Nanobody design against a PilZ domain-containing protein from Parasphingorhabdus

Target sequence: MMQRQFKRGDHRVSTRSGVEILSEVREPGFGRVEAMIIDLSLTGFRMRCMTRLSGEKHIFMTLPSFAAIESRICWIESDYYGCEFVHGLHPAVFDHIVSRYPTLKVTGG

Starting nanobody: QVQLQESGGGLVQAGGSLRVSCAASGRPLSTYSVAWFRQAPGKEREFLAAMAWSGRTHYGDSVRGRFTISRDYAKNSVDLQLDGLRPEDTAVYYCAAHSRSYIALYAELYAYWGQGTQVTVSS

Predicted structure:
Amino acid sequence: MMQRQFKRGDHRVSTRSGVEILSEVREPGFGRVEAMIIDLSLTGFRMRCMTRLSGEKHIFMTLPSFAAIESRICWIESDYYGCEFVHGLHPAVFDHIVSRYPTLKVTGG
Amino acid sequence: QVQLQESGGGLVQAGGSLRVSCAASGRPLSTYSVAWFRQAPGKEREFLAAMAWSGRTHYGDSVRGRFTISRDYAKNSVDLQLDGLRPEDTAVYYCAAHSRSYIALYAELYAYWGQGTQVTVSS
């Protein structure tokens, strides 16, 4: 599969760039680490994580007040990780996240 | 545009070492992110190691500490040193590249591939 990119849609109302949301990421065998979620779409997210993640196993990303979301790391650049949701994200769950975190950058789908 | 060719495969005893090399023609490999994958018969391709064009490296858990990726600008190659080899490391080793600055962890994200070099580890 081609690597998924977080892109602005033609009709999307942009959130503020650079706003990051502190989350928790668990990689099985490595415990839980903090990561900053940079942007989000229906299919995935981009995060900055100062702890090196291997990406061999699915990760579980947890935004505060939300259940953990099974994800996988698709690409790595420096301390940035491009991730996709393994099972996708139900639009209602996506809308709830955006409502709870109105400053989070949202990319089109 | 870039053409990749692996070399350095062969037969080696368990516990031994081997160096596989990915030489490129057409373009400098320093302008690509390069990864090594392997595939044993009946298995999916497995990510081993990669080097972004910046020189930053990343290793899969199964090979971290045993394999070392490096770049040779004079030979226009990206090499993988295979140490502490085990029979389970027997596979065809593939070099792959893409023109983006990031390291991709899935084979489908790489545009250019070599033909592979066989590594066989006897007990």
């Amino acid at each position: 599969m081609m690597q998924r990119q977080f892109k602005r849609g033609d009709h999307r109302v942009s959130t503020r760039s650079g706003v990051e949301i502190l989350s928790e990421v668990r990689e099985p065998g490595f415990g839980r680490v903090e990561a900053m979620i940079i942007d989000l779409s229906l299919t995935g997210f981009r995060m900055r994580c100062m702890t090196r993640l291997s990406g061999e196993k699915h990760i579980f990303m947890t935004l505060p007040s939300f259940a953990a979301i099974e994800s996988r790391i698709c690409w790595i650049e420096s301390d940035y990780y491009g991730c996709e949701f393994v099972h996708g994200l139900h639009p209602a769950v996506f809308d709830h996240i955006v409502s709870r975190y109105p400053t989070l950058k949202v990319t089109g789908g | 545009q870039v053409q990749l060719q692996e070399s350095g495969g062969g037969l080696v005893q368990a516990g031994g070492s081997l160096r596989v090399s990915c030489a490129a023609s057409g373009r400098p490999l320093s302008t690509y992110s390069v990864a090594w994958f392997r595939q044993a018969p009946g298995k999916e391709r497995e990510f081993l190691a990669a080097m972004a064009w910046s020189g930053r490296t990343h290793y899969g858990d199964s090979v971290r500490g045993r394999f070392t990726i490096s770049r040779d600008y004079a030979k226009n190659s990206v090499d993988l040193q295979l140490d502490g080899l085990r029979p389970e490391d027997t596979a065809v080793y593939y070099c792959a590249a893409h023109s983006r600055s990031y390291i991709a962890l899935y084979a489908e994200l790489y545009a250019y591939w070599g033909q592979g070099t066989q590594v066989t580890v006897s007990s």

Residues are numbered sequentially along each chain, not by an antibody scheme. All structures and binding outcomes here are computed, and none is measured.

The site centers on the target's strand residues R72 to E77, flanked by F30, E84 and loop residues R52 to E56 and S78. The binder's CDR3 runs along the strand, making backbone hydrogen bonds to it. Binder H58 in CDR2 and D61 in the framework meet the target loop around S54. Each candidate is made from the baseline, the best design up to that point, and compared with it.

1. The L105→E variant is predicted to bind less strongly. In the baseline, binder L105 packs against target G55, I73 and I76, and its backbone hydrogen-bonds to that of target C74. The variant has no reliable docked model. A plausible reason is that glutamate must shed water to enter this nonpolar patch and finds no compensating charge.

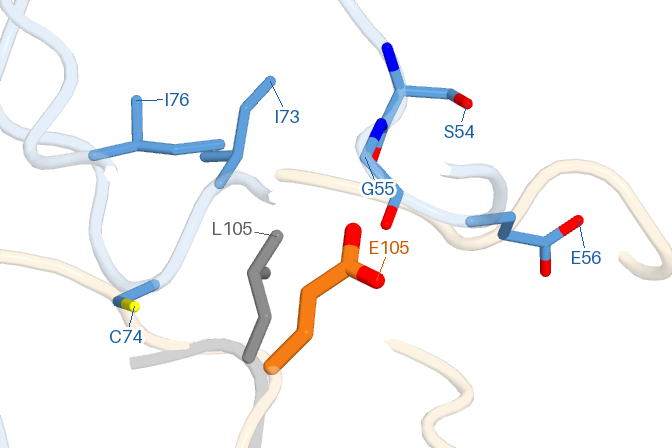
L105→E overlaid on the baseline pose near target G55, I73 and I76, with the old side chain gray, the new one orange and target residues blue. The close-ups each come from a single predicted structure, whose polar contacts are dashed; a bond that most other predictions lack is treated as absent in the text.

2. H58→F + L105→G + L109→T leaves the binder's predicted hold looser, with no dependable pose. Binder H58 packs on target S54 and I76 and hydrogen-bonds to the S54 backbone, which a phenylalanine ring cannot do. Glycine removes the L105 side chain, while binder L109 only grazes target M1 and C74. The three effects cannot be separated.

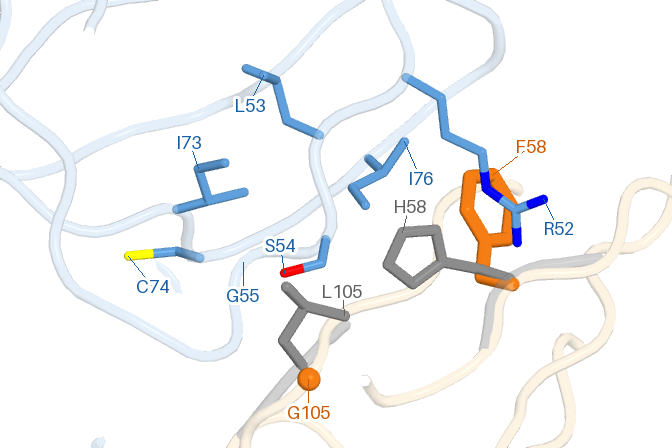
L105→G and H58→F overlaid on the baseline pose near target S54, I73 and I76.

3. A104→L + Y106→V + L109→T is flagged for a possible loss of predicted affinity. Binder Y106 rests on target R72 and C74, which the shorter valine may struggle to reach. Binder A104 and L109 have only glancing contacts in the baseline. The variant's placement is uncertain, and no single mutation can be blamed.

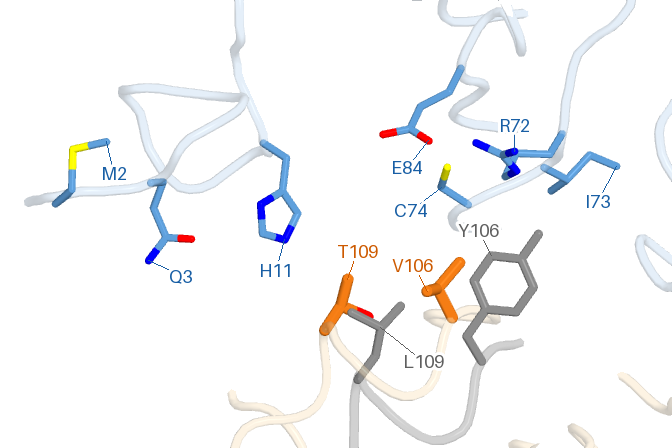
Y106→V and L109→T with target R72, C74 and E84.

4. The binder with A104→G is a weaker predicted hit than the baseline and docks unconvincingly. Binder A104 merely brushes target C74 and W75, so lost packing explains little. It sits between two residues that bond to the target's backbone, and glycine may make that stretch too flexible.

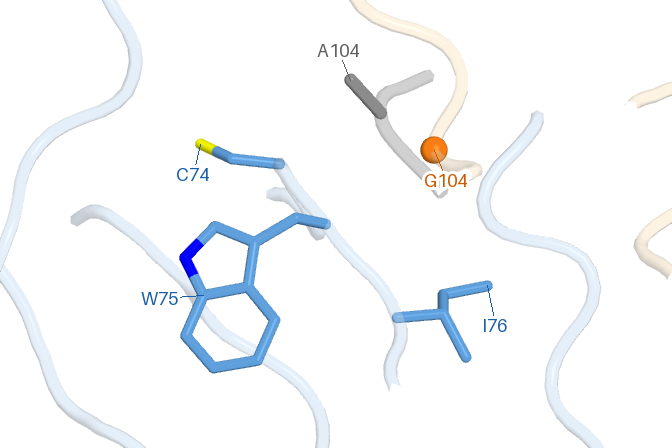
A104→G overlaid on the baseline pose beside target C74, W75 and I76.

5. If Y102→H is made, predicted binding is comparable. Histidine packs on target W75 and E77 as tyrosine does, and binder A104 and L109 now also lean on W75. A smaller flat ring appears sufficient here, but the baseline keeps tyrosine.

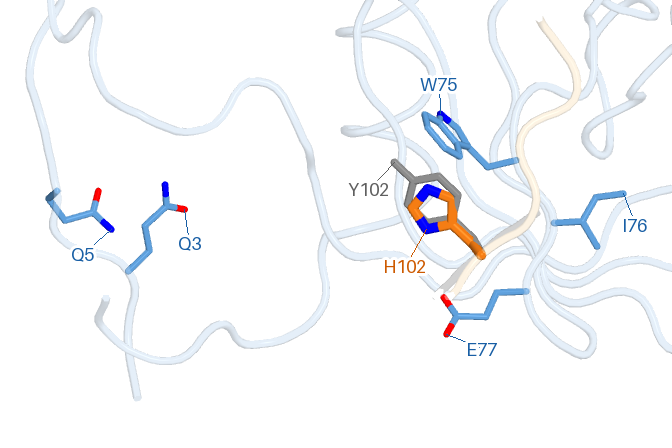
Y102→H with target W75, I76 and E77.

6. I103→L against the baseline gives the predicted advantage to the baseline. Binder I103 pairs its backbone with that of target I76. Leucine could in principle do the same, yet no trustworthy pose emerges. Isoleucine, branched next to the backbone, favors extended conformations and may help shape CDR3 for this pairing.

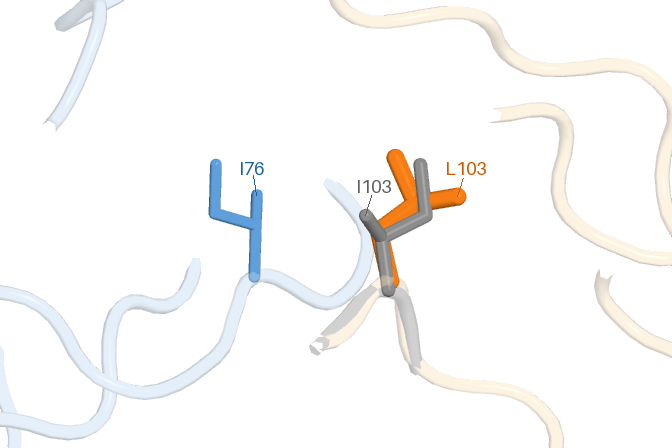
I103→L beside target I76.

7. The S101→A + A104→V + L109→M variant is expected to bind less strongly, and its position on the target is unresolved. Alanine lacks the hydroxyl through which binder S101 can hydrogen-bond to target E77. The other two mutations alter residues at the fringe of target C74, and any of the three could contribute.

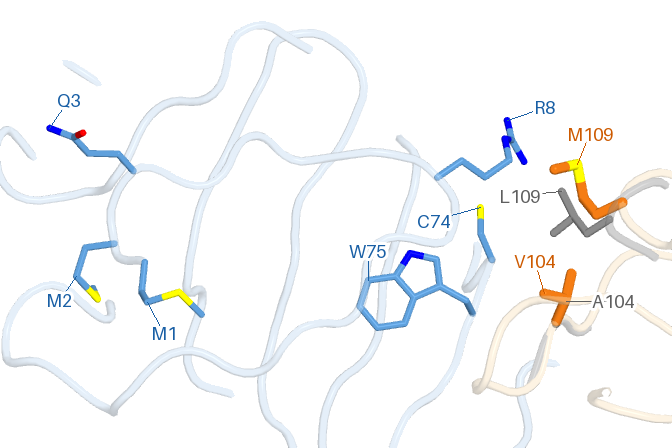
L109→M and A104→V with target M1, C74 and W75.

8. L105→R loosens the predicted hold and yields no reliable pose. Arginine replaces the leucine lying on target G55, I73 and I76. Since both charges fare poorly here, the likely problem is burying a charged group at all.

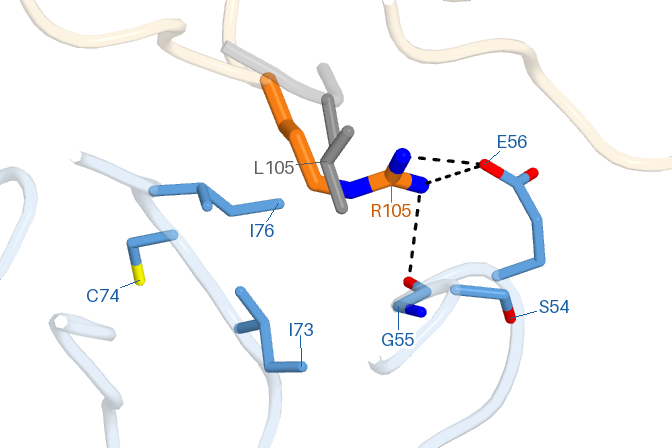
L105→R overlaid near target G55, I73 and I76.

9. H58→R is flagged for a possible drop in predicted affinity, without a credible docked structure. Arginine can donate hydrogen bonds, but it is long and flexible. It may be unable to match histidine's combination of bonding to the target S54 backbone and packing on target I76.

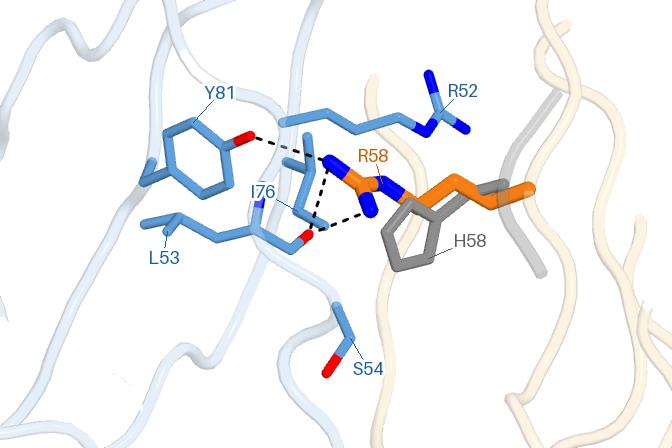
H58→R with target R52, S54 and I76.

10. The binder with T31→D is a stronger predicted hit and becomes the baseline. Neither threonine nor aspartate at this CDR1 position makes lasting contact with the target, so the contacts do not explain the gain. An indirect effect on loop shape or overall charge is possible.

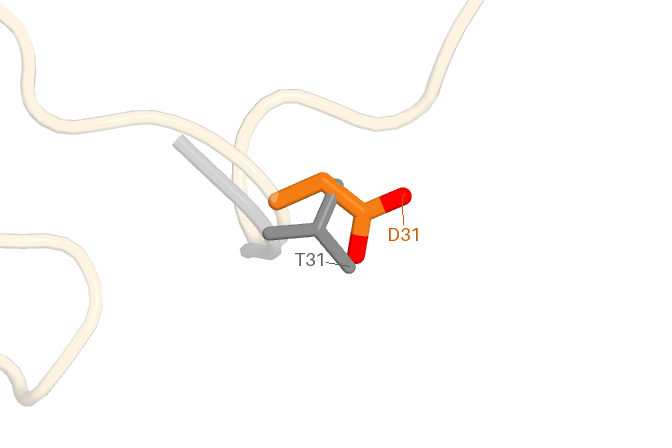
T31→D, with no target residue close enough to be drawn.

11. If Y106→R is made, predicted binding is better, and the mutation is carried forward. In this baseline, binder Y106 packs on target R72 and C74 and hydrogen-bonds to R72. Arginine keeps the packing, but trades that bond for a normally unfavorable approach between positive charges. Binder L109 also settles onto target C74. The added packing may help, though it is an incomplete explanation.

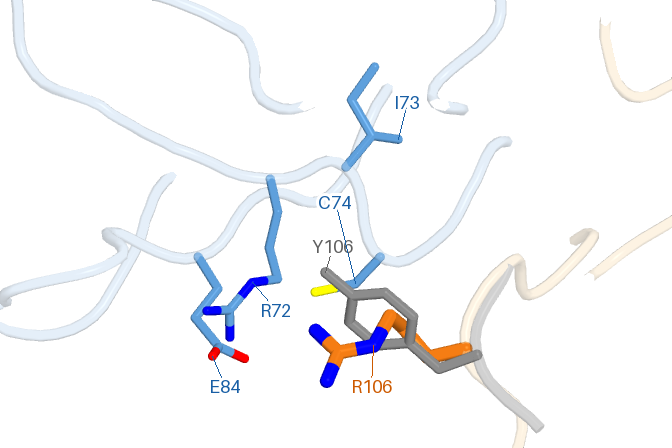
Y106→R with target R72, C74 and E84.

12. S101→T against the baseline is a predicted tie. Both side chains carry a hydroxyl, and both residues hydrogen-bond to target E77. The extra methyl group seems to matter little, and serine stays in the baseline.

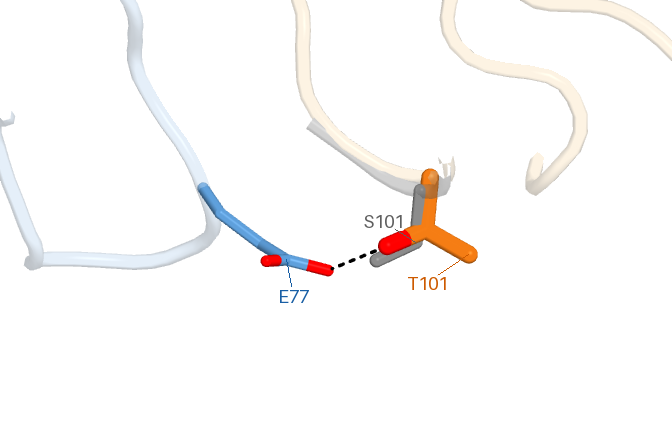
S101→T beside target E77.

13. The S101→G + I103→V + L105→Y variant is predicted to bind far less strongly and lacks a dependable pose. Glycine removes the hydroxyl facing target E77, valine shortens the residue paired with target I76, and tyrosine brings a bulky ring to the patch around target I73. Their individual costs are unknown.

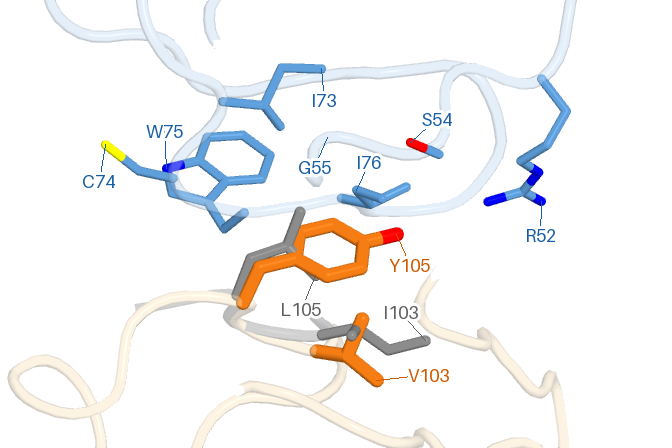
L105→Y and I103→V overlaid on the baseline pose near target G55, I73 and I76.

14. W53→P + Y59→S + S101→T leaves the predicted hold much tighter, and all three enter the baseline. Binder T101 keeps the hydrogen bond to target E77, while CDR2 positions 53 and 59 have no persistent target contact before or after. S101→T alone is a predicted tie, which points to the CDR2 mutations or to the combination. They may reshape the loop, but their contacts offer no explanation.

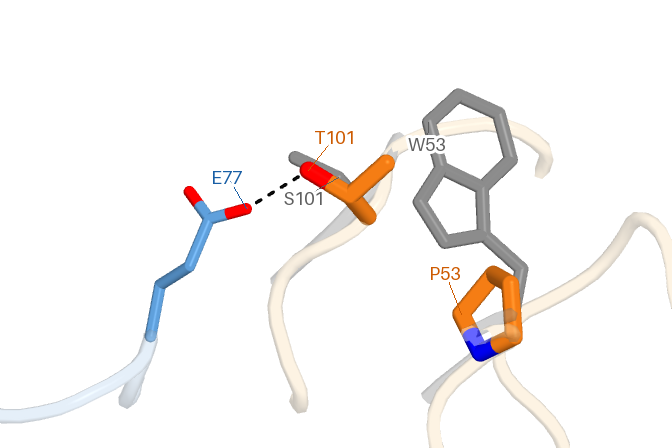
S101→T and W53→P, with target E77.

15. H58→R + I103→R + R106→Q is flagged for a large loss of predicted affinity, and no convincing pose remains. In the current baseline, binder R106 forms a salt bridge with target E84, which neutral glutamine cannot do. The candidate also changes the residue paired with target I76 and repeats H58→R, already unfavorable alone. The loss cannot be apportioned.

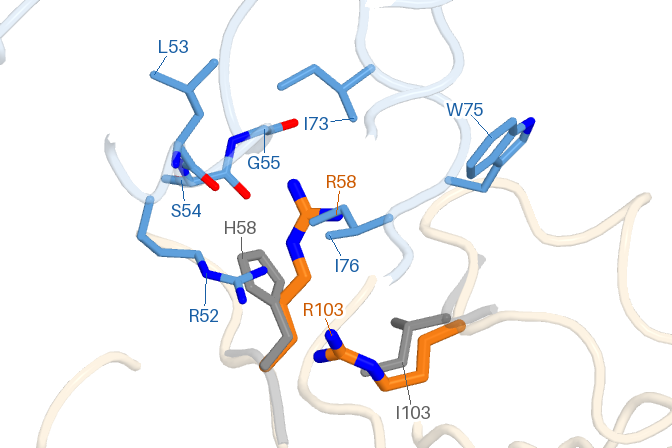
H58→R and I103→R overlaid on the baseline pose near target S54, W75 and I76.

16. The binder with L105→N is a far weaker predicted hit, with no settled placement. Binder L105 now packs on target C74 as well as G55, I73 and I76. Asparagine is close to leucine in size and uncharged, but polar. Together with the other replacements, this suggests that the patch needs a well-fitting nonpolar side chain.

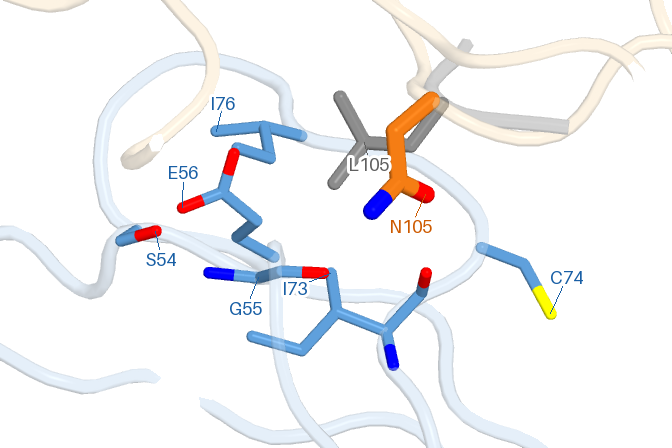
L105→N overlaid on the baseline pose near target G55, I73, C74 and I76.

17. If S59→Y + T101→S + R106→Y is made, predicted binding is much poorer. These reversions keep the hydrogen bond to target E77 and the packing on target R72 and C74, and binder position 59 still has no stable contact. The salt bridge to target E84 disappears, as does a hydrogen bond from binder S62 to target E56. Both losses may matter, though no reversion is isolated. Binder D31 and P53 evidently cannot sustain the gain by themselves.

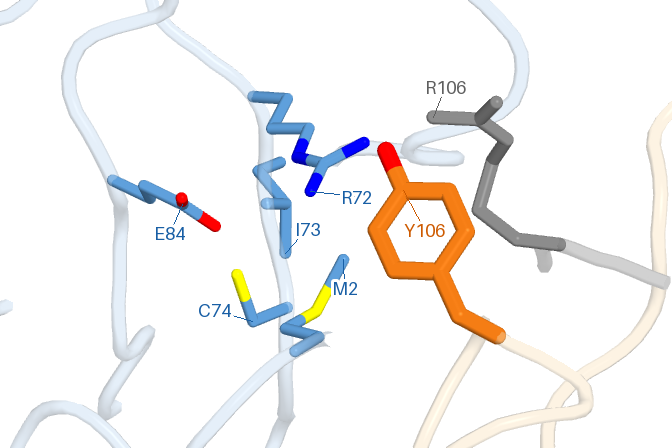
R106→Y with target R72, C74 and E84.

18. I103→Y against the baseline gives a large predicted advantage to the baseline. The backbone pairing with target I76 gives way to an uncertain pose. Like leucine, tyrosine lacks branching next to the backbone, and its bulk may further disturb the loop.

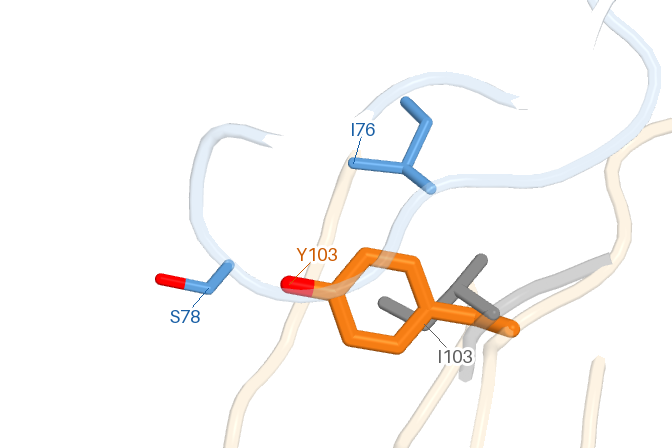
I103→Y with target I76 and S78.

The best design is candidate 14, carrying T31→D + W53→P + Y59→S + S101→T + Y106→R. Its predicted binding is far better than that of the start, with moderate confidence in the modelled interface.

Final nanobody: QVQLQESGGGLVQAGGSLRVSCAASGRPLSDYSVAWFRQAPGKEREFLAAMAPSGRTHSGDSVRGRFTISRDYAKNSVDLQLDGLRPEDTAVYYCAAHSRTYIALRAELYAYWGQGTQVTVSS

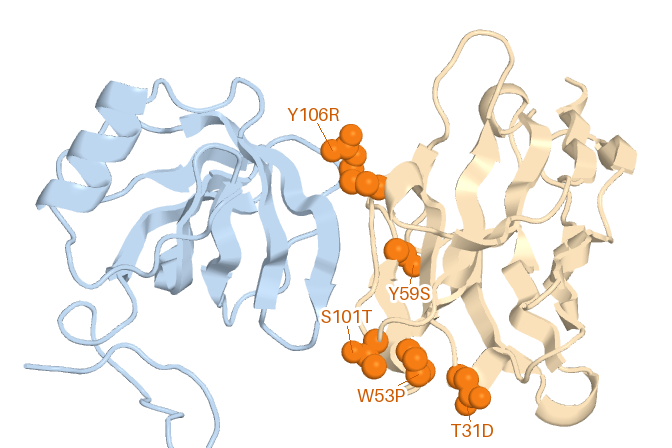
The whole final complex, with the target pale blue, the binder pale orange and side chains that differ from the start as orange spheres.

The predictions favor a binder whose CDR3 pairs its backbone with target C74 and I76. That segment does best with isoleucine at 103, alanine at 104 and leucine at 105, the last covering the nonpolar patch at target I73 and I76. Beside it, binder position 101 suits a small hydroxyl side chain facing target E77, and 102 suits a flat ring against target W75. Arginine is favored at 106, where it can pack on target R72 and C74 and reach E84, while binder L109 adds packing on C74.

At the target's S54 to E56 loop, the favored design keeps binder H58, along with hydrogen bonds from framework D61 and S62, which are never varied. Binder D31, P53 and S59 are worth retaining, though they make no steady contact and the last two are never tested singly. The predictions argue against charged or polar side chains at 105, leucine or tyrosine at 103, glycine at 104 and arginine at 58.